The target was the lactose/cellobiose-specific IIA subunit of a phosphotransferase system from Lactobacillales.

Target sequence: MEDEEKIIMQLIIHGGDARAFSMKAIQAAEKGEFTEANQLMGEARTSLNKAHDLQTTIIQEEIRGKSTSTTLLMVHAQDHVMNAMTVRDLAEHLIQLREEVHLFRAHKMSQEGIA

Starting antibody Fv, numbered sequentially along each chain: VH: QVQLVQSGAEVKKPGASVKVSCKASGYTFTNIYIEWVRQAPRQGLEWMGEILRSKGFTSLNQKFKDRVTMTRDTSTSTVYMELSSLRSEDTAVYYCARLLGPGENAYWGQGTLVTVSS VL: DIVMTQTPLSLSVTPGQPASISCRSSQSLLNSYGNRWLYWYLHKPGQPPQLLIFEIKNRKSGVPDRFSGSGSGTDFTLKISRVEAEDVGVYYCMQASSSPYTFGGGTKVEIK

The two are predicted to dock like this:
Amino acid sequence: MEDEEKIIMQLIIHGGDARAFSMKAIQAAEKGEFTEANQLMGEARTSLNKAHDLQTTIIQEEIRGKSTSTTLLMVHAQDHVMNAMTVRDLAEHLIQLREEVHLFRAHKMSQEGIA
Amino acid sequence: QVQLVQSGAEVKKPGASVKVSCKASGYTFTNIYIEWVRQAPRQGLEWMGEILRSKGFTSLNQKFKDRVTMTRDTSTSTVYMELSSLRSEDTAVYYCARLLGPGENAYWGQGTLVTVSS
Amino acid sequence: DIVMTQTPLSLSVTPGQPASISCRSSQSLLNSYGNRWLYWYLHKPGQPPQLLIFEIKNRKSGVPDRFSGSGSGTDFTLKISRVEAEDVGVYYCMQASSSPYTFGGGTKVEIK
């Protein structure tokens, strides 16, 4: 019971952090700060790794025959993690696209004699 | 820049306990885990467990679970690892670290030598 | 526990020559989250260990580009394209796919 509450809290924390880091990384990329964007994406992945580790523990206990009832709070925690994974995946693509746009603009300015 | 500064070397007798401190200085997010890793003489690195700085949740290597306690004090930005019922094979350098930080956000403490002898 | 097996146990390398260190896990480090769970550390004499490569292939800032990481699944490699005297120490891989986190046994790199 108390162990389930700790797991739920950790899933919410790590999911929330991963989503927040991913959003901040997109914002950094929009400003052309790609070193910072990549660092923030690393933090997002680190947070999701912790969430995965916790979910793996739950799955292993269920496989060993320790059944547990599903609560709305556990479902909510899982939703945080799944949303964070989706945002992380999209953020990686958006940052790559933004970096390509940034490089294209820098190249065009160099051809026009604008530094 | 984040620094992890550990307490000094300790000499202990078998059966005693040791408590090693690890103080973080600099700017850091509190939703991070500090890992404890040890290295016995002429041996490799061994992960002992970790503690979440913000909430104090721990994950311990089952090898040590009955003998290791990890705690934190948020007011001093310090985490602690206490190993009880010491044996001679617990003689090692004990490190605190953020192992999983991406790039610039990964750091190791300087290490704390714990010697267990009769 | 995931067992990490490093080979070779030691290397004696002429300066300027390449070195390659293998790290094999007892089970796949892939997971459904698509995350990257393999890290390389260097432990130089008299210093704490230091991160070289995070997430299989990413160099920590300040790590020379002669260091490169690669691999997937169960097979991972750290390469040093031109070994220098400052590269001496013990290299460890570590997995963080599953608790407990585990290190390889280490590879000692020495200069001939």

All structures and outcomes described here were computed rather than measured, and real binding may differ.

## Round 1

With heavy F29→Y, heavy K55→N and light A96→S, the predicted interface was better than that of the starting design, and all three substitutions were kept. Heavy K55 had rested against target M9 and I13, whereas the shorter, neutral asparagine hydrogen-bonded to target Q10. Heavy Y29 preserved the contact with target F21, and light S96 the backbone hydrogen bond to target N49. Removing a charge from a hydrophobic patch plausibly helped, although its contribution was not isolated.

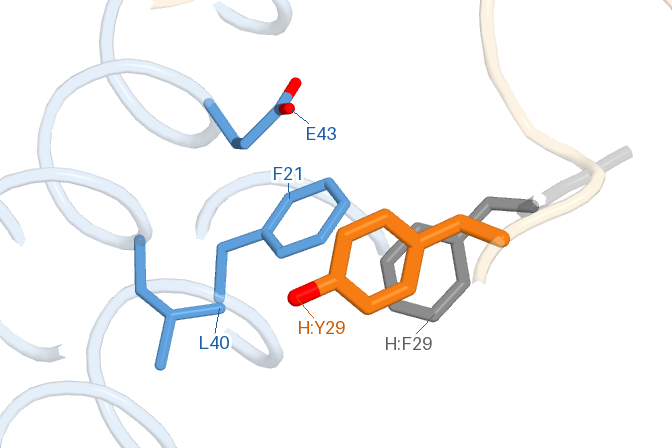
Heavy F29→Y near target F21, L40 and E43, with the old side chain gray, the new one orange and target residues blue. Only one of the repeated predictions is pictured each time, with dashes for its possible hydrogen bonds; only those that persist from model to model count as bonds in the text.

## Round 2

The variant carrying heavy Y29→S, heavy N55→Y and light N31→D was predicted to bind far less tightly than the best design so far and was discarded. The replaced residues had touched target F21, bonded to target Q10 and engaged target N49 and H52, respectively. The variant could not be placed reliably, leaving the cause unresolved.

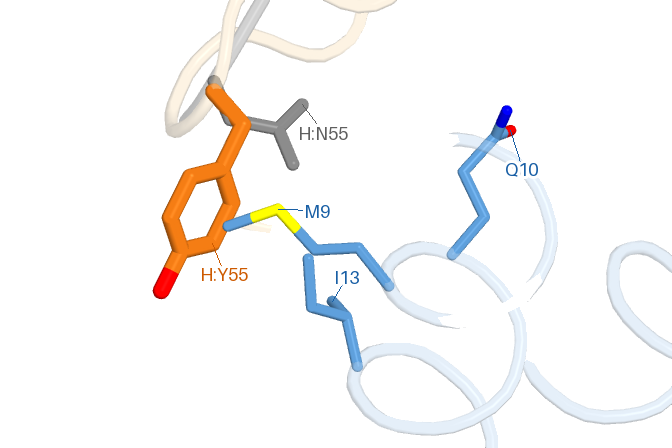
Heavy N55→Y beside target M9, Q10 and I13.

## Round 3

After heavy L52→F and heavy N105→S, the predicted affinity was higher, and both were carried forward. The leucine had only grazed target Q10, but phenylalanine lay across target Q10, I13 and H14. Serine turned a marginal contact with target E43 into a hydrogen bond, and heavy Y33 regained a bond to target Q10. Broader coverage of the helix and better polar pairing may both have contributed.

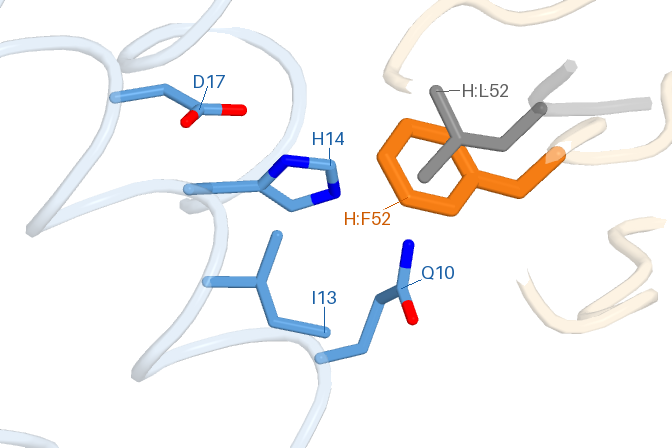
Heavy L52→F with target Q10, I13, H14 and D17.

## Round 4

Heavy Y33→F, heavy F52→L and light Y33→L gave a much looser modelled hold than the best design so far and were rejected. Heavy Y33 had hydrogen-bonded to target Q10 and H14, both also covered by heavy F52, while light Y33 had nestled among target L48, H52, Q55, V81 and M85. No dependable binding geometry emerged, perhaps because two aromatic contact regions were disturbed together.

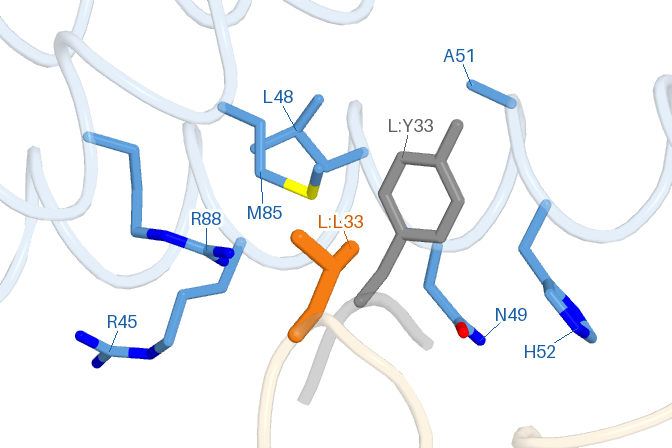
Light Y33→L, overlaid on the earlier design's pose, near target L48, H52, M85 and R88.

## Round 5

The computed interface for heavy Y29→S with light S32→Q was about equal to that of the best design so far, which was retained. Light S32 had skimmed target H52 and M85, and the longer glutamine hydrogen-bonded to target H52 and Q55, without evident benefit. Neither residue at heavy 29 made a consistent contact in this comparison. Tolerance of serine here suggested that the other two substitutions mattered more in round 2.

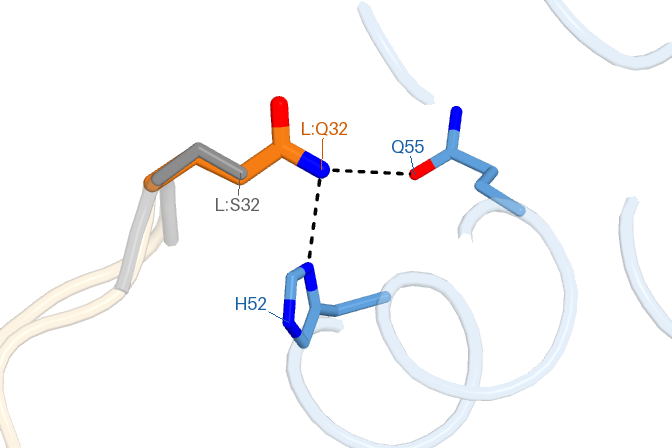
Light S32→Q beside target H52 and Q55.

## Round 6

The variant with heavy R98→H and light W37→T was expected to bind about as tightly as the best design so far and was not adopted. Histidine gave up the salt bridge to target E43, and threonine only brushed target N49, where tryptophan had covered target R45 and N49. Heavy Y29, however, gained a hydrogen bond to target E43, which may have partly compensated.

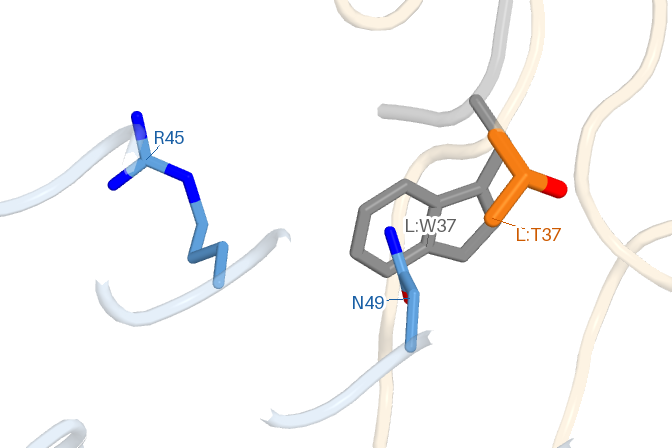
Light W37→T with target R45 and N49.

## Round 7

Following light R36→W and light S98→A, the predicted affinity rose, and this variant became the best design so far. Light R36 had placed a positive charge close to target R45. Tryptophan made no persistent contact, so relief of repulsion seemed a likelier explanation than direct packing. Light 98 remained at the fringe of target D53, while neighbouring light S99 gained a hydrogen bond to that aspartate. Either substitution could have contributed.

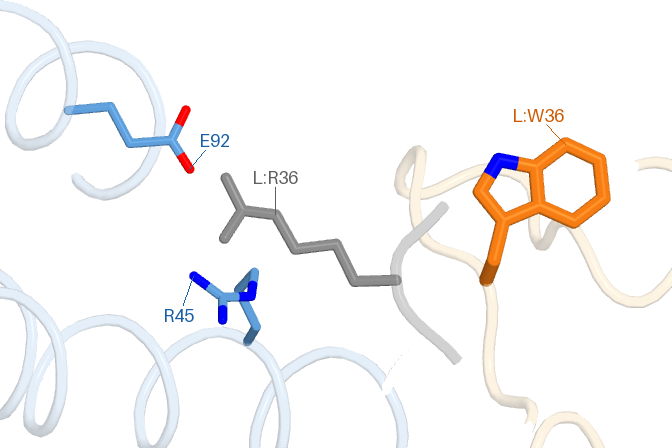
Light R36→W near target R45 and E92.

## Round 8

Judged against the best design so far, heavy Y29→F with light Y33→F had a looser predicted hold, and both tyrosines stayed. Heavy F29 still met target F21 but lost the hydrogen bond to target E43. Light F33 likewise remained among target L48, H52, V81 and M85 but no longer bonded to target Q55. Since the rings stayed engaged, at least one of the hydroxyl groups probably mattered.

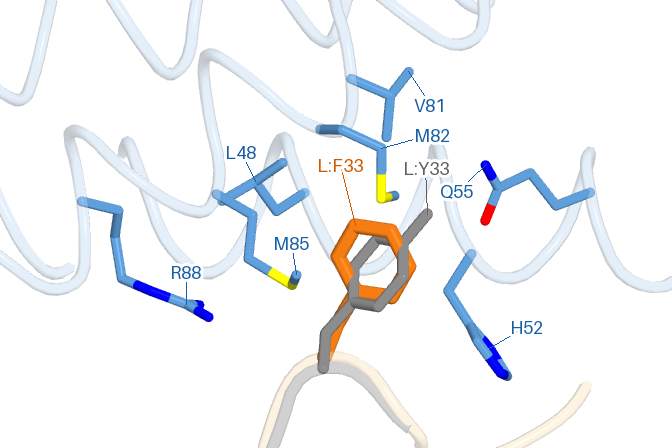
Light Y33→F among target L48, H52, Q55, V81, M82, M85 and R88.

## Round 9

Heavy P102→K and light A98→H produced a far worse predicted interface and were dropped. Proline had fitted against target Q39, G42 and E43; lysine kept only the glycine contact and added a hydrogen bond to target T46. Histidine made only glancing contact with target H52 and D53. A compact, rigid proline may suit the shallow surface at a helical glycine better than a flexible lysine, although harm from the histidine could not be excluded.

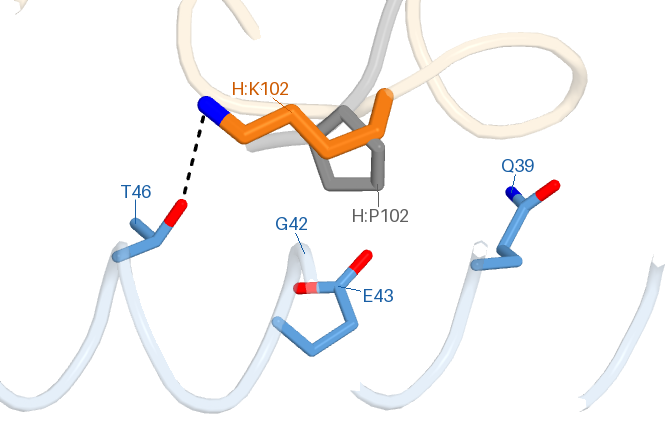
Heavy P102→K with target Q39, G42, E43 and T46.

## Round 10

The heavy I32→S and heavy F52→Y variant was predicted to bind less tightly than the best design so far and was set aside. Tyrosine kept the packing against target I13 and H14 and bonded to target D17, but heavy N31 lost its own bond to that residue. The hydroxyl may therefore have merely displaced an existing partner. Heavy 32 had no lasting target contact in either form, so any effect there was presumably indirect.

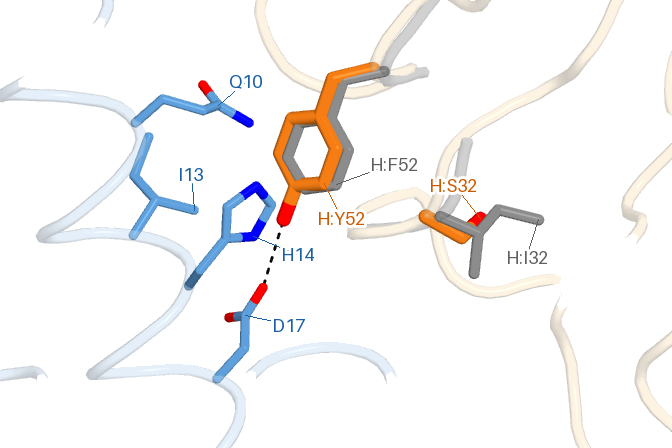
Heavy F52→Y and heavy I32→S with target Q10, I13, H14 and D17.

## Round 11

After heavy Y33→D and light S99→H, the computed affinity was far lower, and neither was kept. Heavy Y33 had bonded to target Q10 and H14 and leaned on target K50, while light S99 had bonded to target D53. Aspartate lacks tyrosine's ring and reach, and histidine is much bulkier than serine, but the modelled complex was too uncertain to show which mattered.

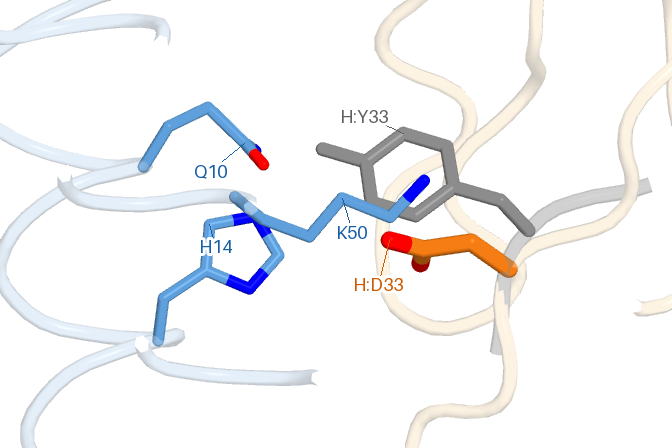
Heavy Y33→D near target Q10, H14 and K50.

## Round 12

With heavy Y29→V and heavy R98→V, the expected hold was far looser than that of the best design so far, which again stood. Both original residues had engaged target E43, by a hydrogen bond and a salt bridge respectively, and valine can supply neither. The variant had no reliable placement. Since each position had tolerated a substitution while the other was intact, losing both partners of the glutamate was a plausible cause.

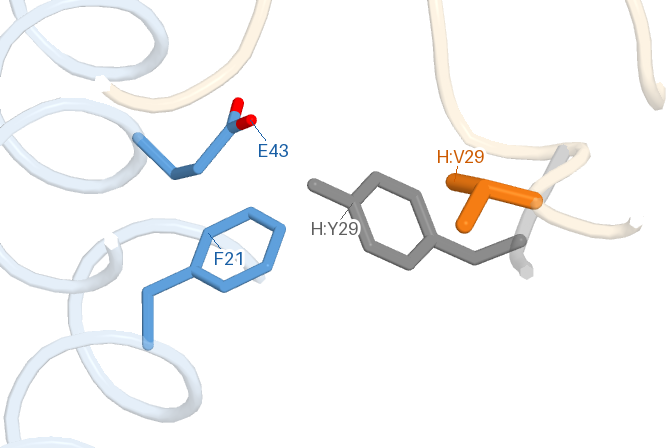
Heavy Y29→V, superposed on the earlier design's pose, with target F21 and E43.

## Round 13

The predicted interface for heavy R98→Q with light A98→G roughly matched that of the best design so far, and the pair was not taken up. Glutamine lost the salt bridge to target E43, while glycine, like alanine, scarcely reached target D53. As in round 6, the bridge appeared dispensable with heavy Y29 and heavy S105 present.

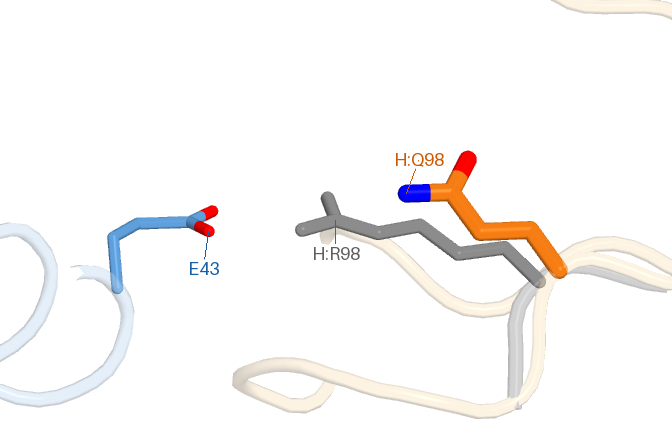
Heavy R98→Q beside target E43.

## Round 14

The variant combining heavy N31→H, heavy F52→Y and light Y33→L was predicted to bind far less tightly than the best design so far and was rejected. Heavy H31 preserved the hydrogen bond to target D17, and heavy Y52 added another. Light L33 still touched target L48 and M85 but lost the packing against target H52 and V81 and the bonds to target Q55 and R88. This was the most visible loss and echoed round 4, although heavy F52→Y had also featured in a poorer variant.

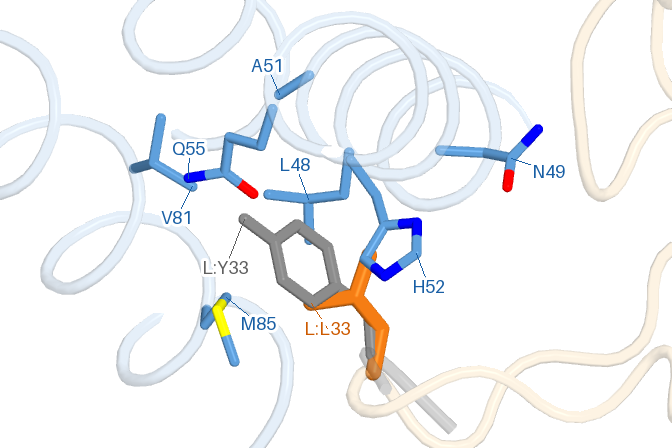
Light Y33→L among target L48, H52, Q55, V81 and M85.

## The resulting design

The best design overall came from round 7 and was predicted to bind far better than the start, with moderate confidence in its interface. It carried heavy F29→Y, L52→F, K55→N and N105→S, together with light R36→W, A96→S and S98→A.

Final sequence: VH: QVQLVQSGAEVKKPGASVKVSCKASGYTYTNIYIEWVRQAPRQGLEWMGEIFRSNGFTSLNQKFKDRVTMTRDTSTSTVYMELSSLRSEDTAVYYCARLLGPGESAYWGQGTLVTVSS VL: DIVMTQTPLSLSVTPGQPASISCRSSQSLLNSYGNWWLYWYLHKPGQPPQLLIFEIKNRKSGVPDRFSGSGSGTDFTLKISRVEAEDVGVYYCMQSSASPYTFGGGTKVEIK

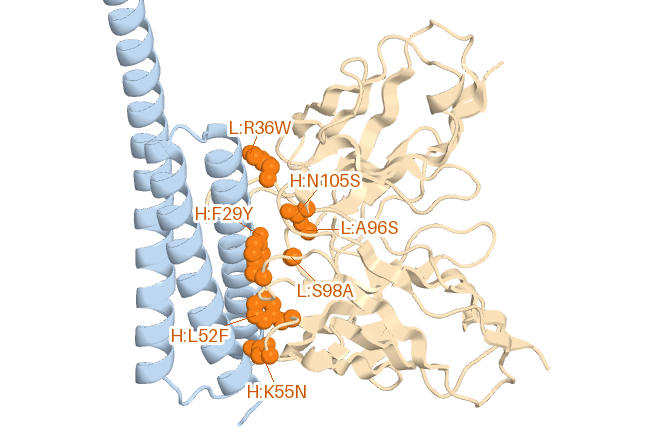
The final complex, with the target pale blue, the binder pale orange and side chains that differ from the start as orange spheres.

Because substitutions were always tested in groups, preferences at single positions remained inferences. The predictions favored two aromatic anchors. One was tyrosine at light 33, with its ring against target L48, H52, V81 and M85 and a hydrogen bond to target Q55. The other paired heavy Y33 and F52 over target Q10, I13 and H14, flanked by heavy F57 and by neutral hydrogen-bonding asparagines at heavy 31 and 55.

Along the helix bearing target Q39 to D53, they favored a compact proline at heavy 102, small residues at light 96, 98 and 99, and hydrogen-bond donors for target E43 at heavy 29 and 105, with heavy R98 replaceable while those remained. Acidic heavy E50 and light E55 paired with target K50 and R45, respectively, but were never varied. The predictions argued against a positive charge at light 36, shrinking the aromatic anchors, a long flexible residue at heavy 102, and removing the polar side chains at heavy 29 and 98 together.